Antibody variants against the TnpV protein

The only tryptophan in the target, the TnpV protein from Bacillota, lay within a helical site, flanked by leucines and acidic side chains. Variants of an antibody Fv were compared at this site. All structures and all effects on binding described here were computed by prediction, and none was measured in a laboratory.

Target sequence: MEGIAGIQYREMNGVQIPVLEGVMSEEKMLASLNRYGRIAAQEMKRTDQAQYEMMLLSGKLMERLMKIQTEAEEYHEKLAESLLKTWTREDRTDPYNTLEMTNLRIQADMEAQKQVMEEIIHPRIG

Starting Fv: VH: QVQLVQSGAEVKKPGASVKVSCKAFGYNFTIFAIHWVRQAPGQGLEWVGWIRPRSGNTNYAQKFQGRVTMTRDTSISTAYMELSRLRSDDTAVYYCARDLPGLDKLDIWGQGTMVTVSS VL: DIQMTQSPSSVSASVGDRVTIACRASESIGNKLNWYQQRPGKAPQLLIYAASTLQSGVPSRFSGSGSGTDFTLTINSLQPEDFATYYCQQHYTENVTFGGGTKLEIK

In silico complex, binder last:
């Protein structure tokens, strides 16, 4: 009936899986992550759902995702800022031209995200 | 899978010019600067200059001003370095390397191109 | 241009030793200092950037420290593959410059 004291069990695919007390639900975890934390979680779940669920239930997934998302976001912000600064200088963009500046920011963010996926996310997950 | 692949070895006479190519694979060529760095036999690394492929803007070491021209063709993800009025002391391996904006590092290098200048 | 001075120009050491290589800039470069390893006949490879940040895939026995004008590269517990030439490089100005190199030889 009940397992060893302090450990709760949940059935998954006919097997009893231990669940540590105090582990955050998947819904709460995903709500607390930034964009890269959510992307990394999605990629890990798609790549190996069984391992993902085991890490979620043990609490190790949240720790891993926090490290990944922090590194990814810092890399993104630094790269995007550098690209934007370089491009505005080289294109001689009027800083008061809101449309041009917004378009360059969008482009810089798109390229930064591509680099984060290649350099941070895919190597960690895959 | 990110890599830079350079053109083959060159043998030139003094006074001639050489043009070395550097083709990028596996990343967006336009967002990274390409540096050129040379190394004479038995010597250290010497920076020649950089090009920013998006704009075509260049910056050359003073030693090479007037003799070096860096260009690129973004349609084939390729950077070029041309060195004119060659002398025997231009004999070196010429490397290209990409520069990641914001982190300021040369993280991927080409395999090098040997340029030999002899009579 | 900012001059980069490396010392020593060469060092002999044995597998398992700890080696420290120094690099000095002619003026403050903040933390904009990179370290490269070059094995004979190969292109340089990035080891460390921003003075102390280890490049992905570089073994943890490599570490960098320093800021301003004085920087060090430390290799703990030398391995056979570490016998190579090491270069520092400043990336503070648009005209990057390299140190003269330090050749690490097997004793």
């Amino acid at each position: 009936m009940e397992g060893i004291a302090g450990i709760q069990y949940r059935e998954m695919n006919g097997v009893q899986i231990p669940v540590l007390e105090g582990v955050m639900s998947e819904e709460k975890m995903l709500a607390s992550l930034n964009r890269y934390g959510r992307i990394a979680a999605q990629e890990m779940k798609r790549t190996d759902q069984a391992q993902y669920e085991m890490m979620l239930l043990s609490g190790k997934l949240m720790e891993r995702l926090m490290k990944i998302q922090t590194e990814a976001e810092e890399y993104h912000e630094k790269l995007a800022e550098s690209l934007l600064k370089t491009w505005t200088r080289e294109d001689r963009t009027d800083p008061y031209n809101t449309l041009e500046m917004t378009n360059l920011r969008i482009q810089a963010d798109m390229e930064a995200q591509k680099q984060v996926m290649e350099e941070i996310i895919h190597p960690r997950i895959g | 899978q990110v890599q830079l692949v350079q053109s083959g070895a060159e043998v030139k006479k003094p006074g001639a010019s050489v043009k070395v190519s550097c083709k990028a694979f596996g990343y967006n060529f336009t967002i990274f600067a390409i540096h050129w760095v040379r190394q004479a036999p038995g010597q250290g690394l010497e920076w020649v200059g950089w090009i920013r492929p998006r704009s075509g803007n260049t910056n050359y070491a003073q030693k090479f001003q007037g003799r070096v021209t860096m260009t690129r063709d973004t349609s084939i993800s390729t950077a070029y370095m041309e060195l004119s009025r060659l002398r025997s002391d231009d004999t070196a391996v010429y490397y290209c390397a990409r520069d990641l904006p914001g982190l300021d590092k040369l993280d991927i290098w080409g395999q090098g191109t040997m340029v030999t200048v002899s009579s | 241009d900012i001059q980069m001075t490396q010392s020593p120009s060469s060092v002999s050491a044995s597998v398992g030793d700890r080696v420290t290589i120094a690099c000095r800039a002619s003026e403050s470069i903040g933390n904009k200092l990179n370290w490269y390893q070059q094995r004979p006949g190969k292109a340089p490879q990035l080891l460390i950037y921003a003075a102390s940040t280890l490049q992905s895939g570089v073994p943890s026995r490599f570490s960098g420290s320093g800021s301003g004008t004085d920087f060090t590269l430390t290799i703990n517990s030398l391995q056979p593959e570490d016998f190579a030439t090491y270069y520092c490089q400043q990336h503070y100005t648009e005209n990057v410059t390299f140190g003269g190199g330090t050749k690490l030889e097997i004793k």

Residues were numbered sequentially along each chain, without an antibody numbering scheme. Antibody residues are marked heavy or light, and unmarked residues belong to the target.

In the starting model, CDR-H1 lay against W87, E111 and Q115. CDR-H2 met T86, W87 and the acidic pair E90 and D91, while CDR-H3 covered the helix face from Y75 to L83. Each mutant was built on and compared with the working design, the best-ranked sequence up to that point.

Mutant 1. Heavy P101→I with heavy G102→A had a neutral predicted effect and was not kept. In CDR-H3, the proline had rested on L79 and L83, whereas isoleucine only grazed S82, L83 and T86. Alanine lay against K78 and L79 but lacked the glycine's backbone hydrogen bond to S82, and heavy R54 gained a salt bridge to E90. These gains and losses may have cancelled.

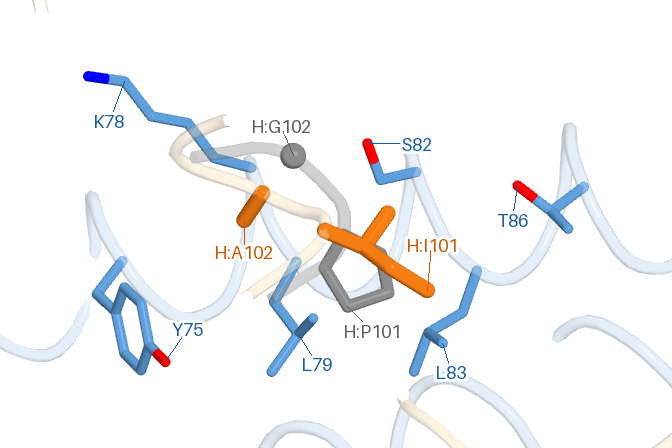
Heavy P101→I and G102→A near K78, L79, S82, L83 and T86, with old side chains in gray, new ones in orange and target residues in blue. Here and below, any dashes link polar atoms that lie close in one sampled model; the text goes by what most predictions agree on, which may be fewer bonds.

Mutant 2. With heavy F32→L and heavy S55→D, the modelled interface deteriorated sharply. The CDR-H1 phenylalanine had contacted Q115, and the CDR-H2 serine had hydrogen-bonded to E90. The mutant could not be placed reliably on the target. Repulsion between the new aspartate and E90 was a plausible cause, but could not be separated from the loss of the aromatic ring.

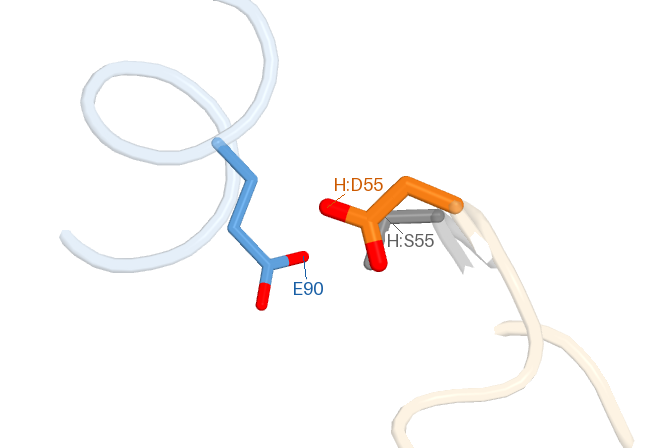
Heavy S55→D beside E90, with the mutant laid onto the earlier design's pose.

Mutant 3. Heavy P101→V left the modelled interface about as good as before. Valine lay against S82 and L83, where proline had met L79 and L83. One small nonpolar side chain apparently stood in for another, and the starting sequence remained the working design.

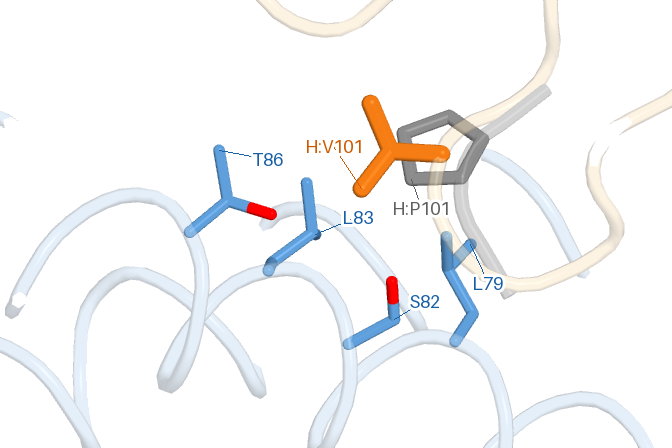
Heavy P101→V with L79, S82, L83 and T86.

Mutant 4. The predicted effect of light G30→D with light N95→R was negligible. These positions, in CDR-L1 and CDR-L3 respectively, made no consistent contact with the target before or after substitution. The new charges probably had no partner within reach, and neither was retained.

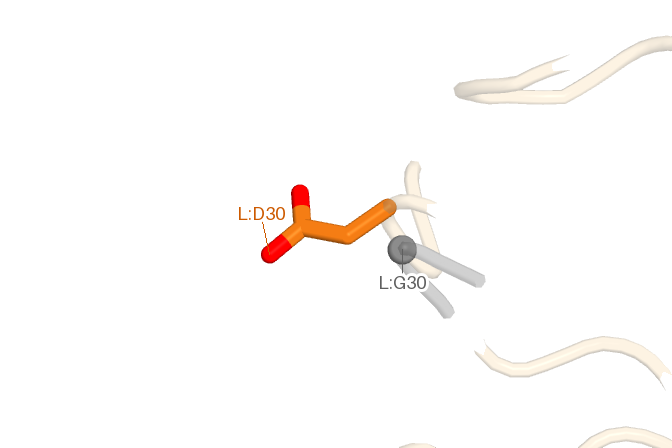
Light G30→D, with no target residue close enough to be drawn.

Mutant 5. Heavy G102→A alone made no appreciable difference to the modelled interface. Alanine preserved the backbone hydrogen bond to S82 and added contact with K78. There seemed to be room for a methyl group, but it brought no clear advantage in this loop, so glycine stayed.

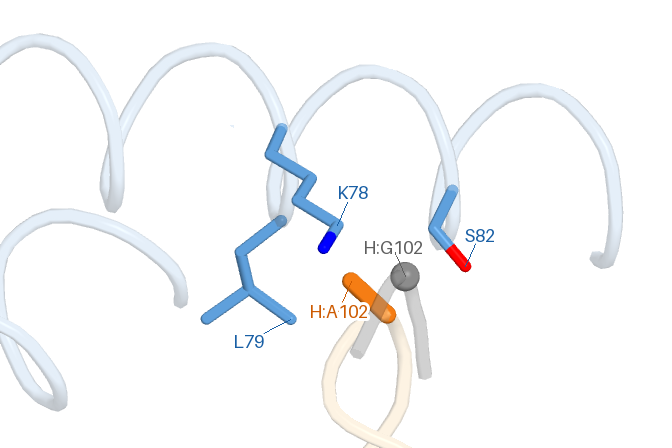
Heavy G102→A with K78, L79 and S82.

Mutant 6. Heavy L100→N with heavy P101→F had a positive predicted effect. The CDR-H3 leucine had only brushed Y75 and L79, whereas asparagine formed a hydrogen bond to Y75. Phenylalanine spread over S82, L83 and T86, and L79, formerly met by the proline, gained contact with heavy F32. The salt bridge to E90 passed from heavy R52 to heavy R54, and heavy G102 lost its bond to S82. Either a polar partner for the tyrosine or broader coverage of the helix could have accounted for the gain. Both substitutions entered the working design.

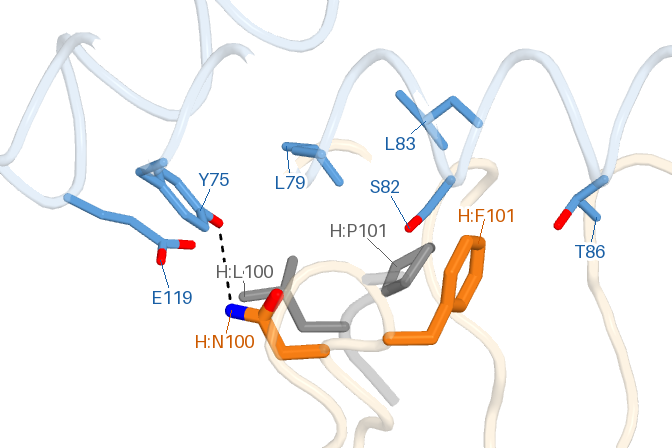
Heavy L100→N and P101→F with Y75, L79, S82, L83 and T86.

Mutant 7. For heavy R54→D with heavy N57→Y, the predicted effect was strongly negative. The CDR-H2 arginine had lain on W87 and formed salt bridges to E90 and D91, while the asparagine had made only marginal contact with E90. No dependable binding orientation emerged for the mutant. A carboxylate facing two acidic residues was the likely problem, although the bulky tyrosine may have contributed.

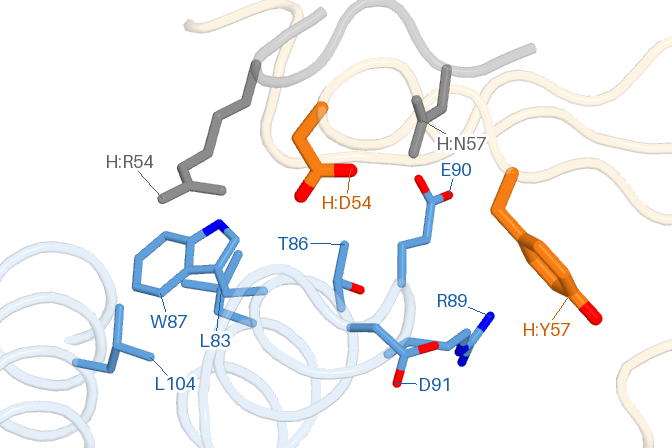
Heavy R54→D and N57→Y with W87, R89, E90 and D91.

Mutant 8. Heavy F32→I combined with heavy S55→F caused a large deterioration in the modelled interface. The substitutions removed a ring that had touched L79 and Q115 and a serine that had hydrogen-bonded to E90. The resulting complex was too uncertain for new contacts to be read. Lost packing in CDR-H1 and a nonpolar ring beside an acid in CDR-H2 were both possible causes.

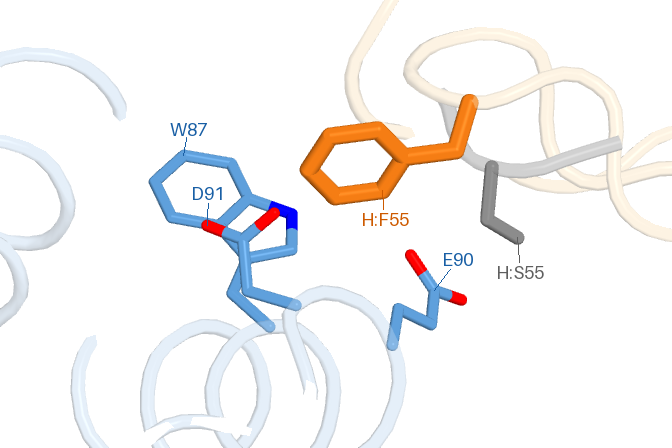
Heavy S55→F with W87, E90 and D91.

Mutant 9. Heavy I31→R had a large negative predicted effect. The CDR-H1 isoleucine had sat against E111 and Q115. Arginine instead engaged W87, formed a salt bridge to D91 and hydrogen-bonded to Q107, and the antibody shifted on the target. Heavy G26 gained a backbone hydrogen bond to K114, but heavy N28 lost its bond to E111, and heavy F32 moved from L79 and Q115 to L83 and E111. The new polar contacts apparently did not repay the disruption of the loop's original fit.

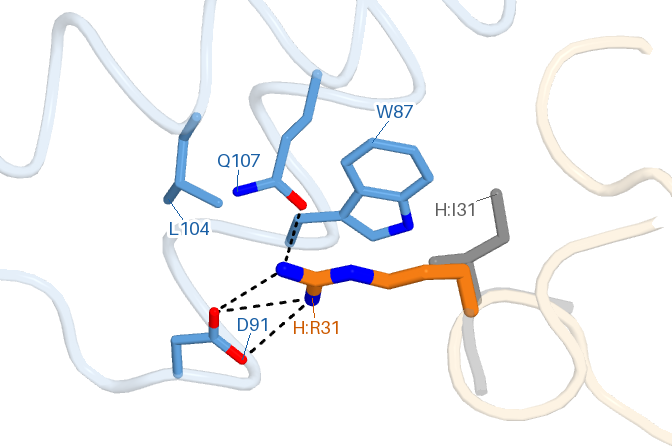
Heavy I31→R with W87, D91, L104 and Q107, the old binder being laid onto the new pose.

Mutant 10. When heavy G102→A was made next to heavy N100 and heavy F101, the modelled interface improved. Glycine had only skimmed K78, L79 and S82 in this loop, whereas alanine settled against L79. Heavy N28 gained packing against E111, and heavy F32 lost contact with Q115. The same substitution had been neutral in mutant 5, which suggested that the methyl group's value depended on how its neighbours positioned it. The alanine was carried forward.

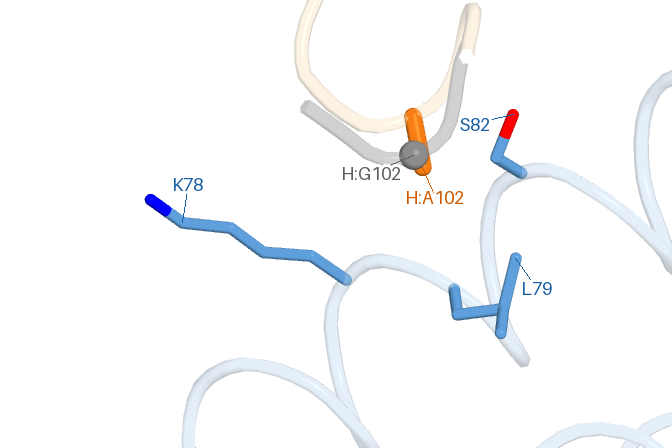
Heavy G102→A beside K78, L79 and S82.

Mutant 11. The predicted effect of heavy R54→K was negative. Lysine kept the contact with W87 and the salt bridge to D91, but not the bridge to E90, which heavy R52 took over. With so little lost overall, the contacts explained the result only partly. Arginine's flat guanidinium group may have suited a tryptophan bordered by acids better than lysine's compact amine did.

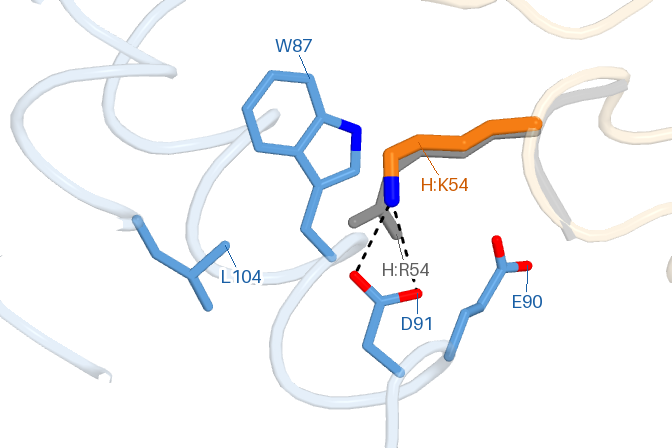
Heavy R54→K with W87, E90, D91 and L104.

Mutant 12. Heavy F101→P with heavy L103→Y improved the modelled interface. Phenylalanine had been lying on S82 and T86, while the restored proline met L79 and S82 and made a backbone hydrogen bond to S82. Tyrosine reached both Y75 and K78, where leucine had reached only Y75. Heavy I31 gained contact with W87 and heavy F32 with Q115, heavy N28 lost its packing against E111, and the E90 salt bridge returned from heavy R54 to heavy R52. A stiffer loop, a broader aromatic surface or both may have helped. The pair joined the working design.

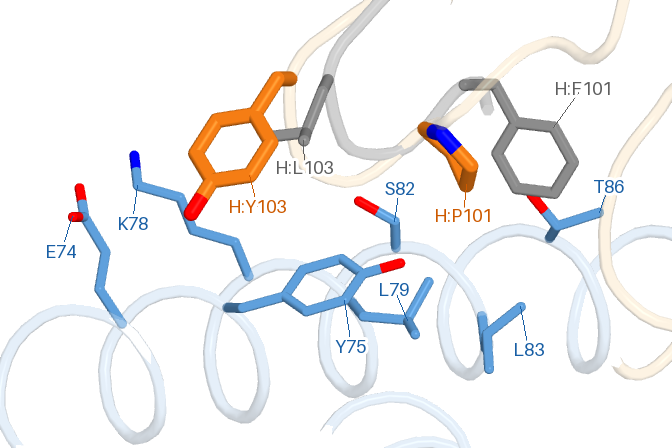
Heavy F101→P and L103→Y with Y75, K78, L79, S82 and T86.

Mutant 13. After heavy R52→F and heavy R54→F, the modelled interface deteriorated severely. The rings still touched T86, E90 and W87, but the arginines' salt bridges to E90 and D91 were gone. Packing was also lost between heavy I31 and W87, heavy S55 and E90, and heavy P101 and L79. Nonpolar bulk appeared to be a poor replacement for positive charge at this acidic patch.

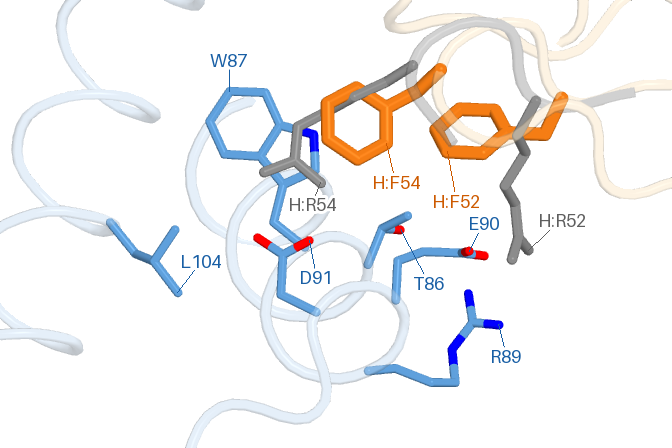
Heavy R52→F and R54→F with T86, W87, E90 and D91.

Mutant 14. Heavy R98→M with heavy P101→W gave a strongly negative predicted effect. The arginine, at the base of CDR-H3, had formed a salt bridge to E119, and methionine found no lasting contact. Tryptophan lay on L83 and T86, giving up the proline's hold on L79 and S82. Heavy I31 lost contact with W87, heavy N57 lost a hydrogen bond to E90, and the E90 salt bridge moved from heavy R52 to heavy R54. The missing charge and the much larger ring could each have been responsible.

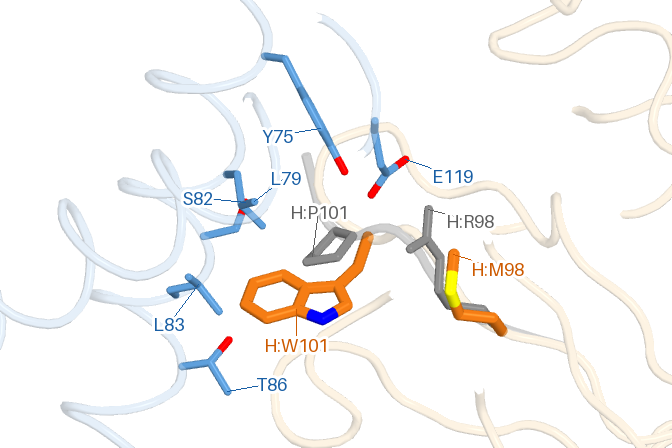
Heavy R98→M and P101→W with L79, S82, L83, T86 and E119.

Mutant 15. Heavy R52→T together with heavy R54→L made the modelled interface deteriorate greatly. Threonine scarcely reached E90, and leucine kept contact with W87 but could not pair with D91. Heavy I31 no longer rested on W87, and E90 lost its packing with heavy S55 and its hydrogen bond to heavy N57. As in mutant 13, covering the tryptophan seemed insufficient without the salt bridges.

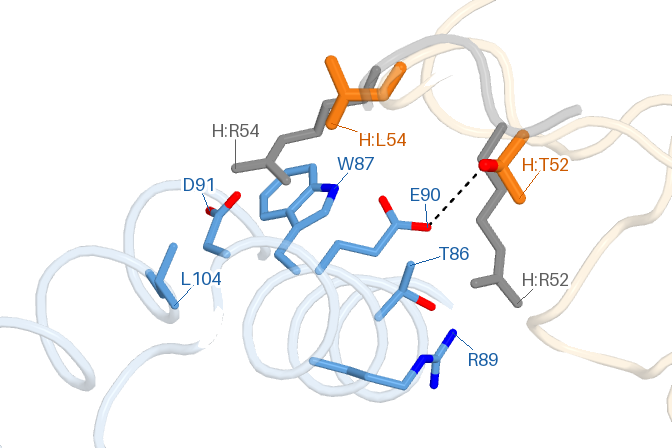
Heavy R52→T and R54→L with T86, W87, E90 and D91.

Mutant 16. On its own, heavy R98→Y had a negative predicted effect. The salt bridge to E119 gave way to a glancing contact, and packing was lost between heavy I31 and W87 and between heavy N100 and Y75. This single substitution suggested that the arginine mattered in itself, both as a partner for E119 and perhaps as a support for the nearby loops.

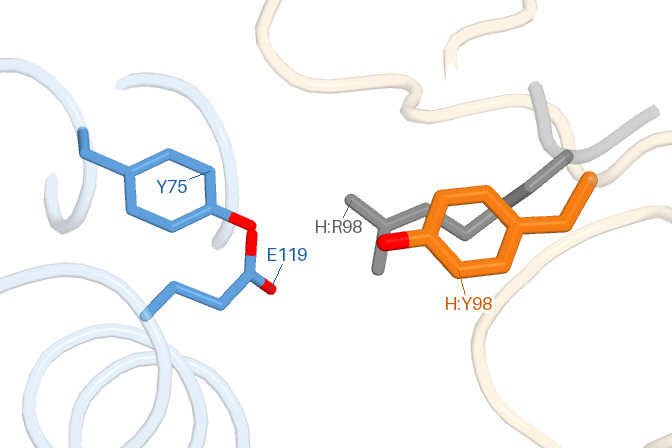
Heavy R98→Y with Y75 and E119.

Mutant 17. With heavy N28→S and heavy S55→K, the predicted effect was neutral. Serine in CDR-H1 kept the hydrogen bond to E111 and added one to Q115. Lysine stayed against E90 but exchanged the hydrogen bond there for a salt bridge to D91. Heavy N57 also lost its bond to E90, and heavy R54 replaced heavy R52 as that residue's salt-bridge partner. The exchanges apparently balanced, and neither substitution was kept.

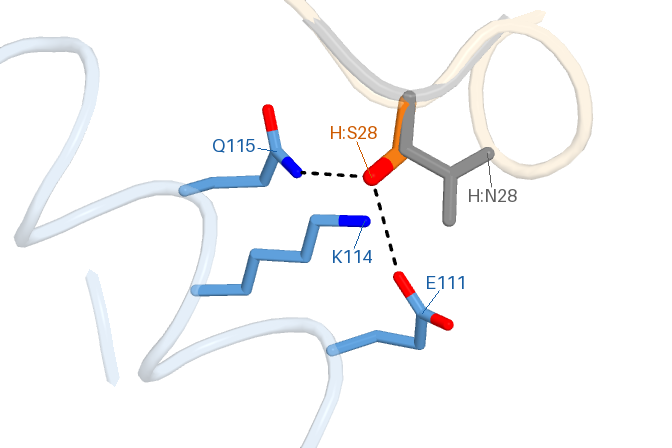
Heavy N28→S with E111, K114 and Q115.

The best design overall was mutant 12, which differed from the start by heavy L100→N, heavy G102→A and heavy L103→Y. Its interface was predicted with confidence and ranked far above that of the starting Fv.

Final Fv: VH: QVQLVQSGAEVKKPGASVKVSCKAFGYNFTIFAIHWVRQAPGQGLEWVGWIRPRSGNTNYAQKFQGRVTMTRDTSISTAYMELSRLRSDDTAVYYCARDNPAYDKLDIWGQGTMVTVSS VL: DIQMTQSPSSVSASVGDRVTIACRASESIGNKLNWYQQRPGKAPQLLIYAASTLQSGVPSRFSGSGSGTDFTLTINSLQPEDFATYYCQQHYTENVTFGGGTKLEIK

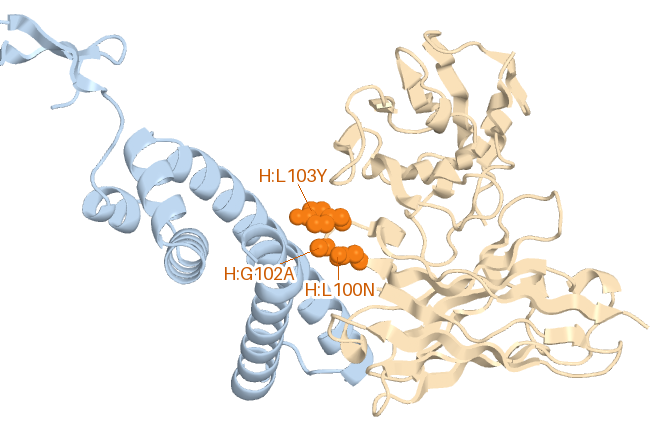
The whole final complex, with the target in pale blue, the binder in pale orange and the side chains that differ from the start as orange spheres.

Taken together, the predictions favored a binder that met the target's acidic residues with arginine. Heavy R52 paired with E90, heavy R54 paired with D91 while lying on W87, and heavy R98 paired with E119. Small polar residues at heavy 55 and heavy 57 added hydrogen bonds to E90. The light chain contributed only a salt bridge from light E94 to R89.

Along the helix from Y75 to L83, the predictions favored a hydrogen-bonding asparagine at heavy 100, a compact proline at heavy 101, alanine at heavy 102 and tyrosine at heavy 103. Of these, only the alanine was shown to help on its own, and only after its neighbours had changed. In CDR-H1, the favored arrangement had nonpolar heavy I31 and heavy F32 covering the leucines, W87 and Q115, with a small polar residue at heavy 28 bonding to E111.

The predictions disfavored arginine at heavy 31, tyrosine at heavy 98, removal of both CDR-H2 arginines, and even lysine at heavy 54. Acidic residues at heavy 54 or heavy 55 and aliphatic replacements for heavy F32 also appeared best avoided, although each was tested only alongside another substitution.